Side-chain swaps in a minibinder against a DUF982 protein

The target was a DUF982 domain-containing protein from Rhizobiaceae.

Target sequence: MNIIQDNHEIRWSRPVRVQVGYGFPEKVHGPREALDYLTHRWPVREGTYYLKALKECAASLQRRMPLERVRRTFVLASIEARMLG

Starting binder: VTDEDFLTPAERRIVEAAFAGDPDAERLIEAAGRRQRERIRAGANSLLDRLLLFAFEDYDRFRYEDGLSPEESWRFMAEALLVIAKRRREEQ

In silico complex, binder last:
Amino acid sequence: MNIIQDNHEIRWSRPVRVQVGYGFPEKVHGPREALDYLTHRWPVREGTYYLKALKECAASLQRRMPLERVRRTFVLASIEARMLG
Amino acid sequence: VTDEDFLTPAERRIVEAAFAGDPDAERLIEAAGRRQRERIRAGANSLLDRLLLFAFEDYDRFRYEDGLSPEESWRFMAEALLVIAKRRREEQ
Repeated sequence: MNIIQDNHEIRWSRPVRVQVGYGFPEKVHGPREALDYLTHRWPVREGTYYLKALKECAASLQRRMPLERVRRTFVLASIEARMLG
Repeated sequence: VTDEDFLTPAERRIVEAAFAGDPDAERLIEAAGRRQRERIRAGANSLLDRLLLFAFEDYDRFRYEDGLSPEESWRFMAEALLVIAKRRREEQ
């Protein structure tokens, strides 16, 4: 089976697995998806790494910020919020 | 009572070495990662155990696959351990 992905979107080399509510863990592939999770699907809108991840993901979409640094911050935010799956 | 009070002694040594830029951080992180994998294999399955495992796995990838400097990788692990300590504190 061959899964073909659209490559026009900025992506991390390794997705982050998060768990949202009652569903199965989902893969987050880059800053655009991460910002959507932080904005619309995060359980708590507070915390040092939550706020940092919001800023870094948004900045990454507007500038050439290092993607793996943004991923690192998102992982820390995910641990902070207990969203790893 | 602070988040650092909820680090294990081994974790505290990692955090101190990592923020100091001490190369012993790498040895300490690798030993702790081996112990966490052993705990998981022995049946540990709490949320905190899974968060620790994921943090050690990301550390290994940052350090050995993604080309982050050793010091950046050690700092990631220290920050992850402090977040996990905060989670332990909040569950007390």

Every structure and binding outcome here came from a computer prediction, not a measurement.

Step 1. With E79Y, in the binder's fourth helix, computed binding went down sharply. Glu79 had rested against the target's Leu76, but with tyrosine the complex could not be modelled reliably. The ring may have been too bulky for this spot. The starting sequence remained the working design.

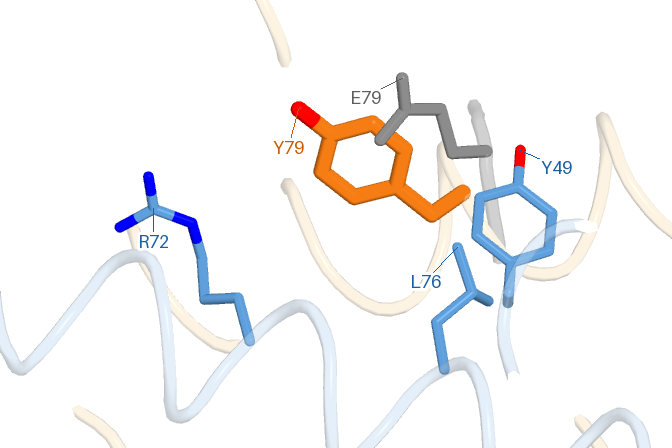
E79Y, with the old side chain in gray, the new one in orange, and target residues Tyr49, Arg72 and Leu76 in blue. In every panel, a dashed line is a polar contact in that particular model; only those that persist from model to model count as bonds in the text.

Step 2. D58Q, in the third helix, sent computed binding up. Asp58 had formed salt bridges with the target's Arg14 and Arg71, whereas glutamine hydrogen-bonded to Arg71 and leaned on the target's Val75. Glutamine is one carbon longer, and that reach may have suited the gap between the proteins. The swap entered the working design.

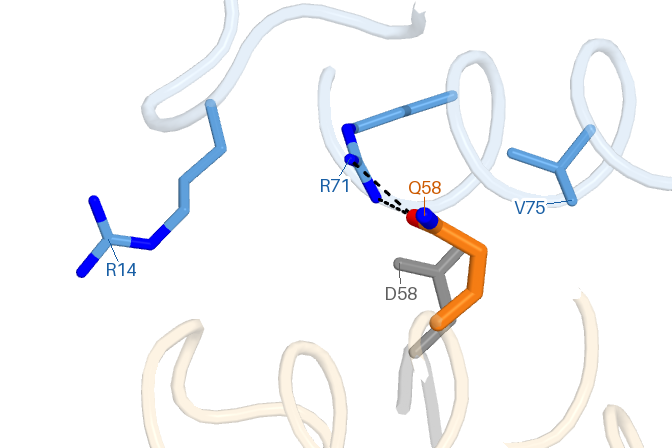
D58Q beside target residues Arg14, Arg71 and Val75.

Step 3. Next came R87L, in the fourth helix, and computed binding went up greatly. Arg87 had hydrogen-bonded to the backbone of the target's Glu80, but it had also pressed a positive charge against the target's Arg82. Leucine gave up the hydrogen bond and kept an uncharged contact with Arg82, which gained a salt bridge to the binder's Glu90. Relief of repulsion was the likely benefit, and Leu87 was carried forward.

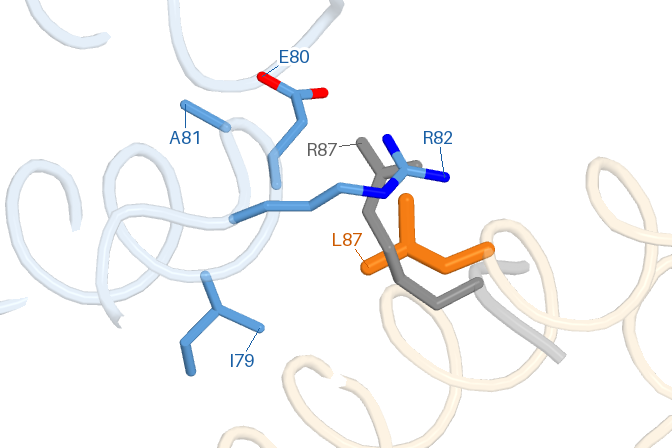
R87L with target residues Ile79, Glu80 and Arg82.

Step 4. D66W, in the loop between those helices, brought computed binding down. Asp66 had made salt bridges to the target's Arg14 and Arg71. Tryptophan instead hydrogen-bonded to the target's Ser13 and lay against its Glu68 and Arg71. These contacts apparently could not replace the charge pairing, so the aspartate stayed.

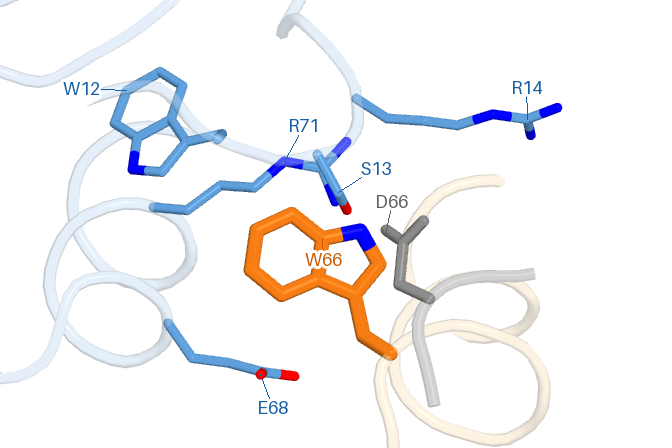
D66W among target residues Ser13, Arg14, Glu68 and Arg71.

Step 5. After F76D, in the fourth helix, computed binding fell steeply. Phe76 had covered the target's Arg72, Val75 and Leu76, while aspartate reached only Arg72. It formed a salt bridge there, but that was probably poor compensation for uncovering two hydrophobic side chains. The working design kept its phenylalanine.

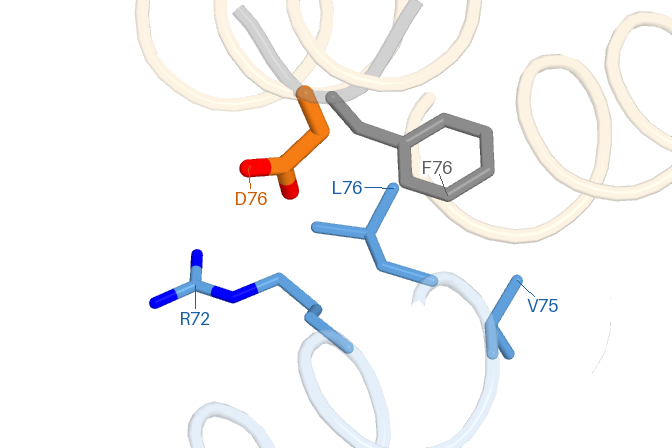
F76D facing target residues Arg72, Val75 and Leu76.

Step 6. L87I left computed binding about where it was. Isoleucine touched the target's Arg82 just as leucine had, suggesting that an uncharged side chain of this size mattered more than where it branched. Leucine was retained.

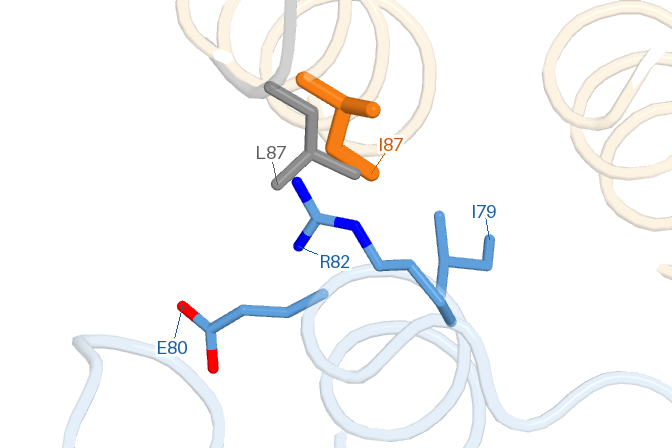
L87I near target residues Ile79, Glu80 and Arg82.

Step 7. L47F+A80V changed the third and fourth helices together, and computed binding went far down. Leu47 had lain against the target's Arg82, and Ala80 had only grazed its Leu76 and Ile79. With both side chains enlarged, no dependable arrangement of the complex emerged. Crowding was plausible, but neither swap could be blamed alone, and both were dropped.

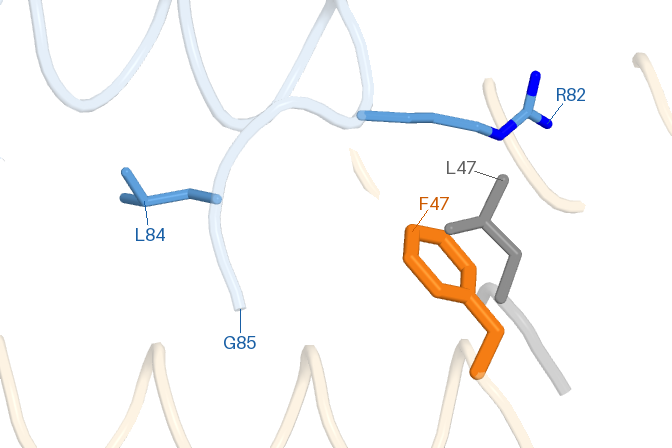
L47F with target residues Arg82, Leu84 and Gly85.

Step 8. E65D, at the end of the third helix, made no real difference to computed binding. The shorter acid still touched the target's Arg14 but lost the salt bridge that Glu65 had made with it. That bridge seemed to contribute little, and the working design was left alone.

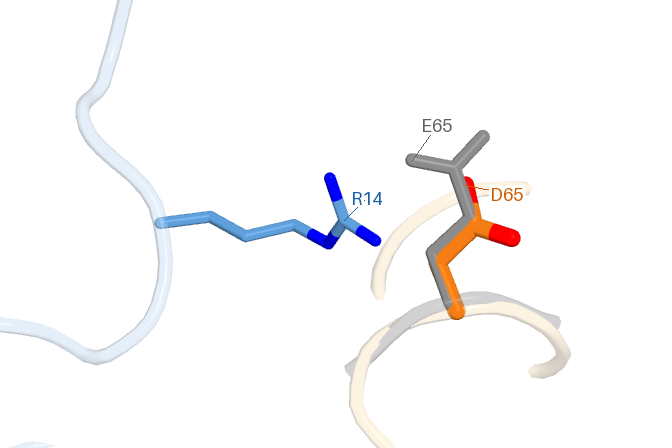
E65D next to target residue Arg14.

Step 9. When A80R was tried, computed binding dropped heavily. Alanine had sat just within reach of the target's Leu76 and Ile79, and the arginine variant could not be placed with confidence. A long, charged side chain presumably fitted badly into a tight space beside hydrophobic residues. Ala80 remained.

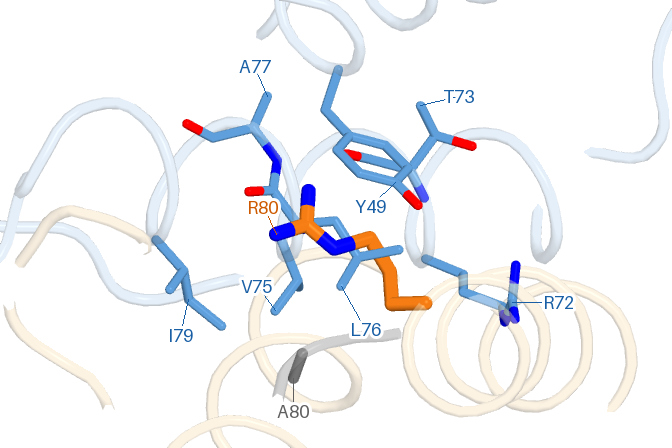
A80R laid onto the earlier design's pose, with target residues including Tyr49, Leu76 and Ile79.

Step 10. With L47E, computed binding held roughly level. Glutamate preserved leucine's contact with the target's Arg82 and added a salt bridge to it. Charge pairs near a protein's surface compete with water, which may explain why this one brought no gain. The swap was not kept.

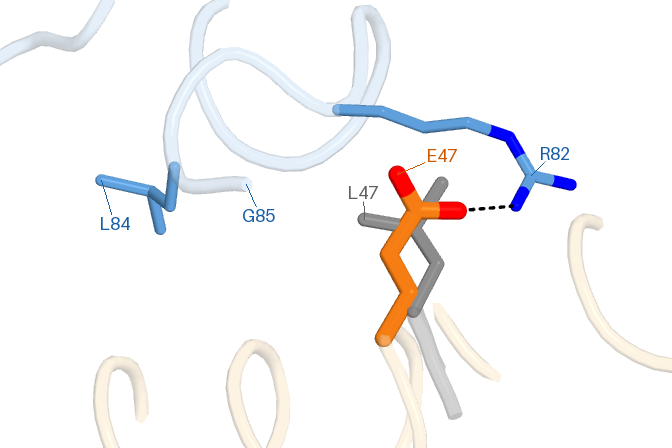
L47E alongside target residues Arg82, Leu84 and Gly85.

Step 11. E90D, near the end of the fourth helix, left computed binding essentially unchanged. Glu90 had formed a salt bridge with the target's Arg82, which the shorter aspartate scarcely reached. This bridge too looked dispensable, though Glu90 stayed in the working design.

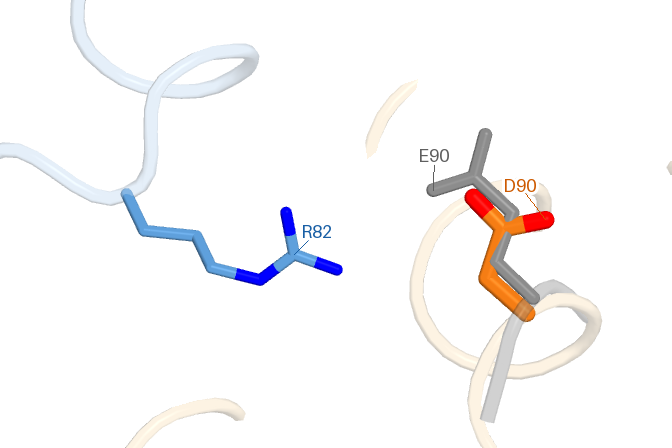
E90D opposite target residue Arg82.

Step 12. V83Y, in the fourth helix, drove computed binding down a long way. Val83 had nestled among the target's Tyr49, Ile79 and Glu80, and tyrosine yielded no trustworthy model of the complex. A niche that held valine probably had no room for an aromatic ring, and the swap was discarded.

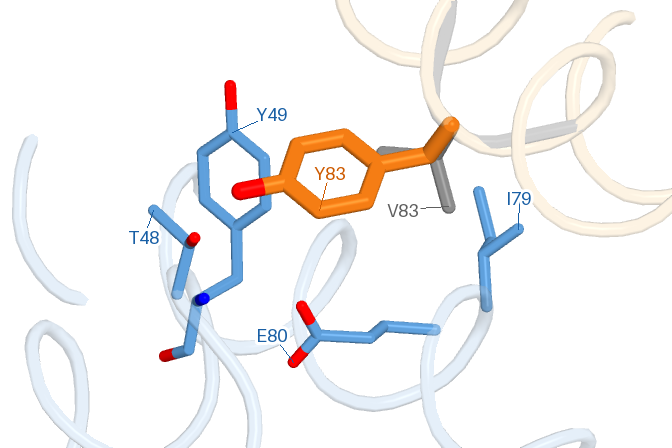
V83Y laid onto the earlier design's pose, with target residues Tyr49, Ile79 and Glu80.

Step 13. With R61K, in the third helix, computed binding went up. Arg61 had held its charge close to the target's Arg14 and Arg17. Lysine, though also positive, settled against Arg14 without those close approaches of charge. Arg14 meanwhile gained a hydrogen bond to the binder's Gln58 and lost its salt bridge to the binder's Glu65. Eased repulsion around Arg14 may have helped, and Lys61 joined the working design.

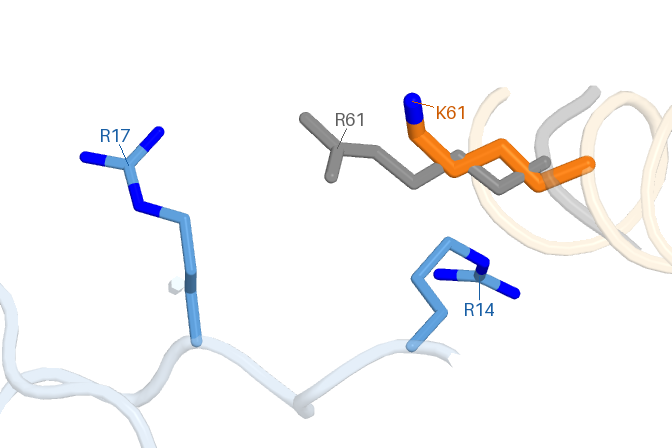
R61K with target residues Arg14 and Arg17.

Step 14. F6Y, in a loop near the binder's amino terminus, hardly moved computed binding. Neither ring made lasting contact with the target, so the added hydroxyl had no obvious partner there. Phe6 was kept.

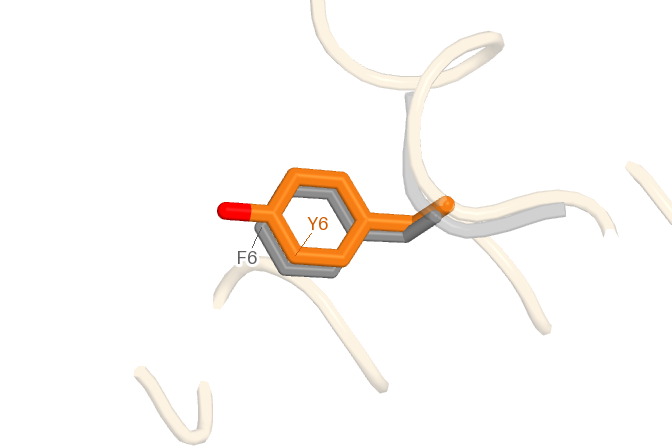
F6Y, with no target residue close enough to be drawn.

Step 15. L51Y+E79A raised computed binding. In the third helix, Leu51 had touched the target's Arg82 and Leu84. Tyrosine kept both contacts, hydrogen-bonded to the backbone of both residues and also reached the target's Ile79. In the fourth helix, Ala79 kept glutamate's contact with the target's Leu76 but lost the one with its Tyr49. A ring bearing a hydroxyl plausibly suited a target loop offering both hydrophobic surface and backbone partners, but neither swap was tested alone. Both were carried forward.

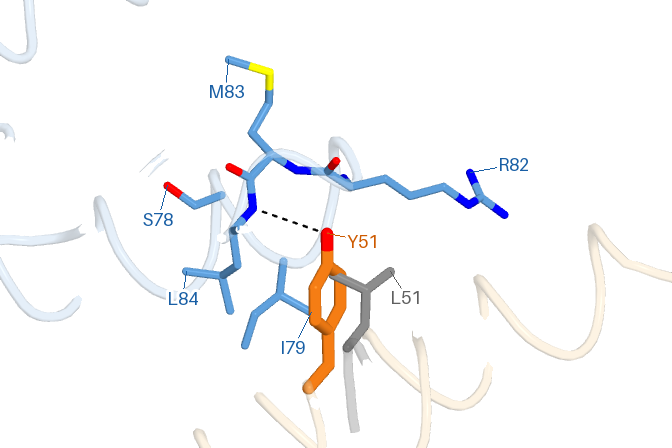
L51Y against target residues Ile79, Arg82, Met83 and Leu84.

Step 16. After E91Q, at the tip of the fourth helix, computed binding went down. Glu91 had only brushed the target's Arg82, and glutamine made no persistent contact. Elsewhere, the binder's Leu47 parted from Arg82, and its Tyr51 lost contact with the target's Ile79 and a hydrogen bond to the target's Leu84. Longer-range attraction to Arg82 may have mattered, but the contacts did not establish a cause. Glu91 stayed.

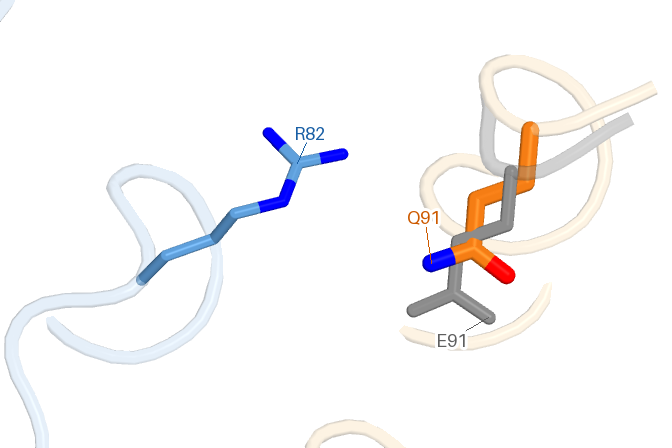
E91Q and target residue Arg82.

Step 17. D66A sent computed binding steeply down. Alanine could not supply the salt bridge from Asp66 to the target's Arg14, and the binder's placement became uncertain. Both a large and a small replacement had now lost ground here, which pointed to a need for the acid. It was retained.

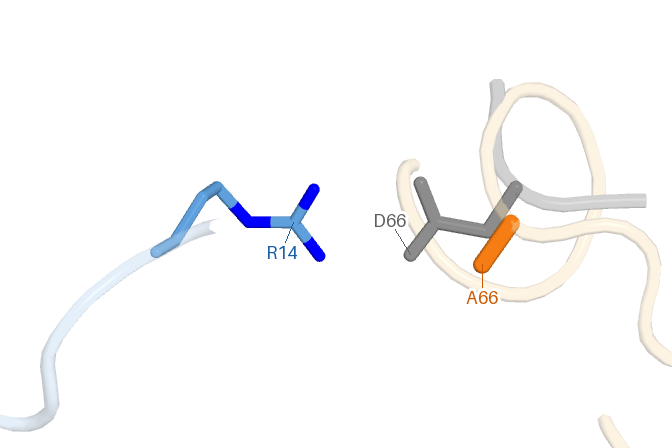
D66A laid onto the earlier design's pose, beside target residue Arg14.

Step 18. With V83N, computed binding went down by a wide margin. Valine had fitted against the target's Tyr49, Ile79 and Glu80, whereas asparagine gave no convincing complex. Asparagine is close to valine in size but polar, so this site appeared to need hydrophobic character as well as compactness. Val83 remained.

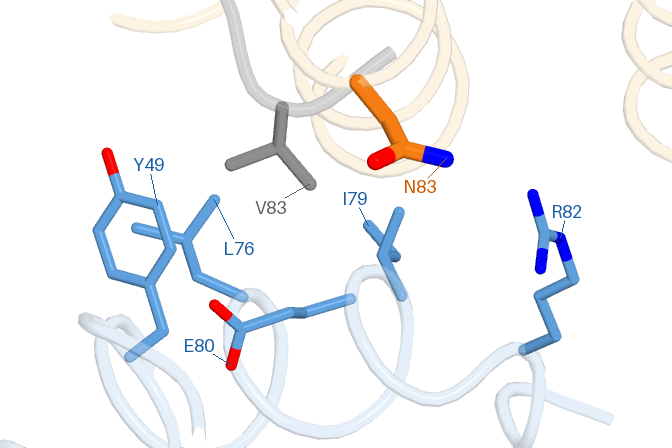
V83N among target residues Tyr49, Ile79 and Glu80.

Step 19. Q58E left computed binding about the same. Glutamine's hydrogen bond to the target's Arg71 gave way to salt bridges with its Arg14 and Arg71. Since glutamate matched glutamine, the earlier gain over aspartate probably reflected length more than charge, although other binder residues had changed in between. The working design kept Gln58.

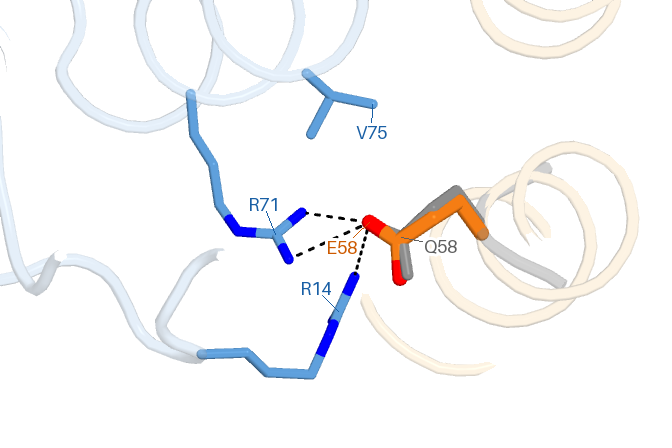
Q58E with target residues Arg14, Arg71 and Val75.

The best design of the series carried L51Y+D58Q+R61K+E79A+R87L, and its computed binding stood far above that of the start.

Final binder: VTDEDFLTPAERRIVEAAFAGDPDAERLIEAAGRRQRERIRAGANSLLDRYLLFAFEQYDKFRYEDGLSPEESWRFMAAALLVIAKLRREEQ

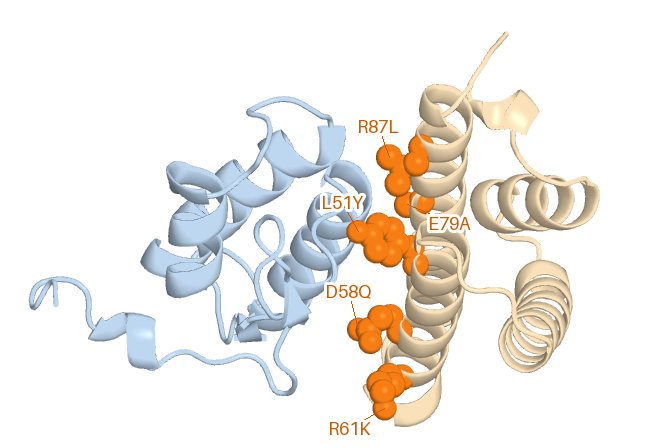
The whole final complex, with the target in pale blue, the binder in pale orange and the side chains that differ from the start as orange spheres.

The predictions favored a hydrophobic center on the binder's fourth helix, with aromatic Phe76 over the target's Val75 and Leu76, and compact Val83 against its Tyr49, Ile79 and Glu80. Alanine suited binder positions 79 and 80. Toward the target's Arg82 and Leu84, the favored binder offered Phe54, an uncharged leucine or isoleucine at 87, and Tyr51 with its backbone hydrogen bonds, tested only alongside Ala79. Facing the target's Arg14 and Arg71, the predictions preferred an acid at binder position 66, glutamine or glutamate at 58, and lysine over arginine at 61.

On the binder, they disfavored bulky side chains at 79, 80 and 83, polar ones at 76 and 83, arginine at 87, and loss of the acids at 66 and 91. Salt bridges from positions 47, 65 and 90 came or went with little computed effect, so the value of a charge pair depended on where it sat.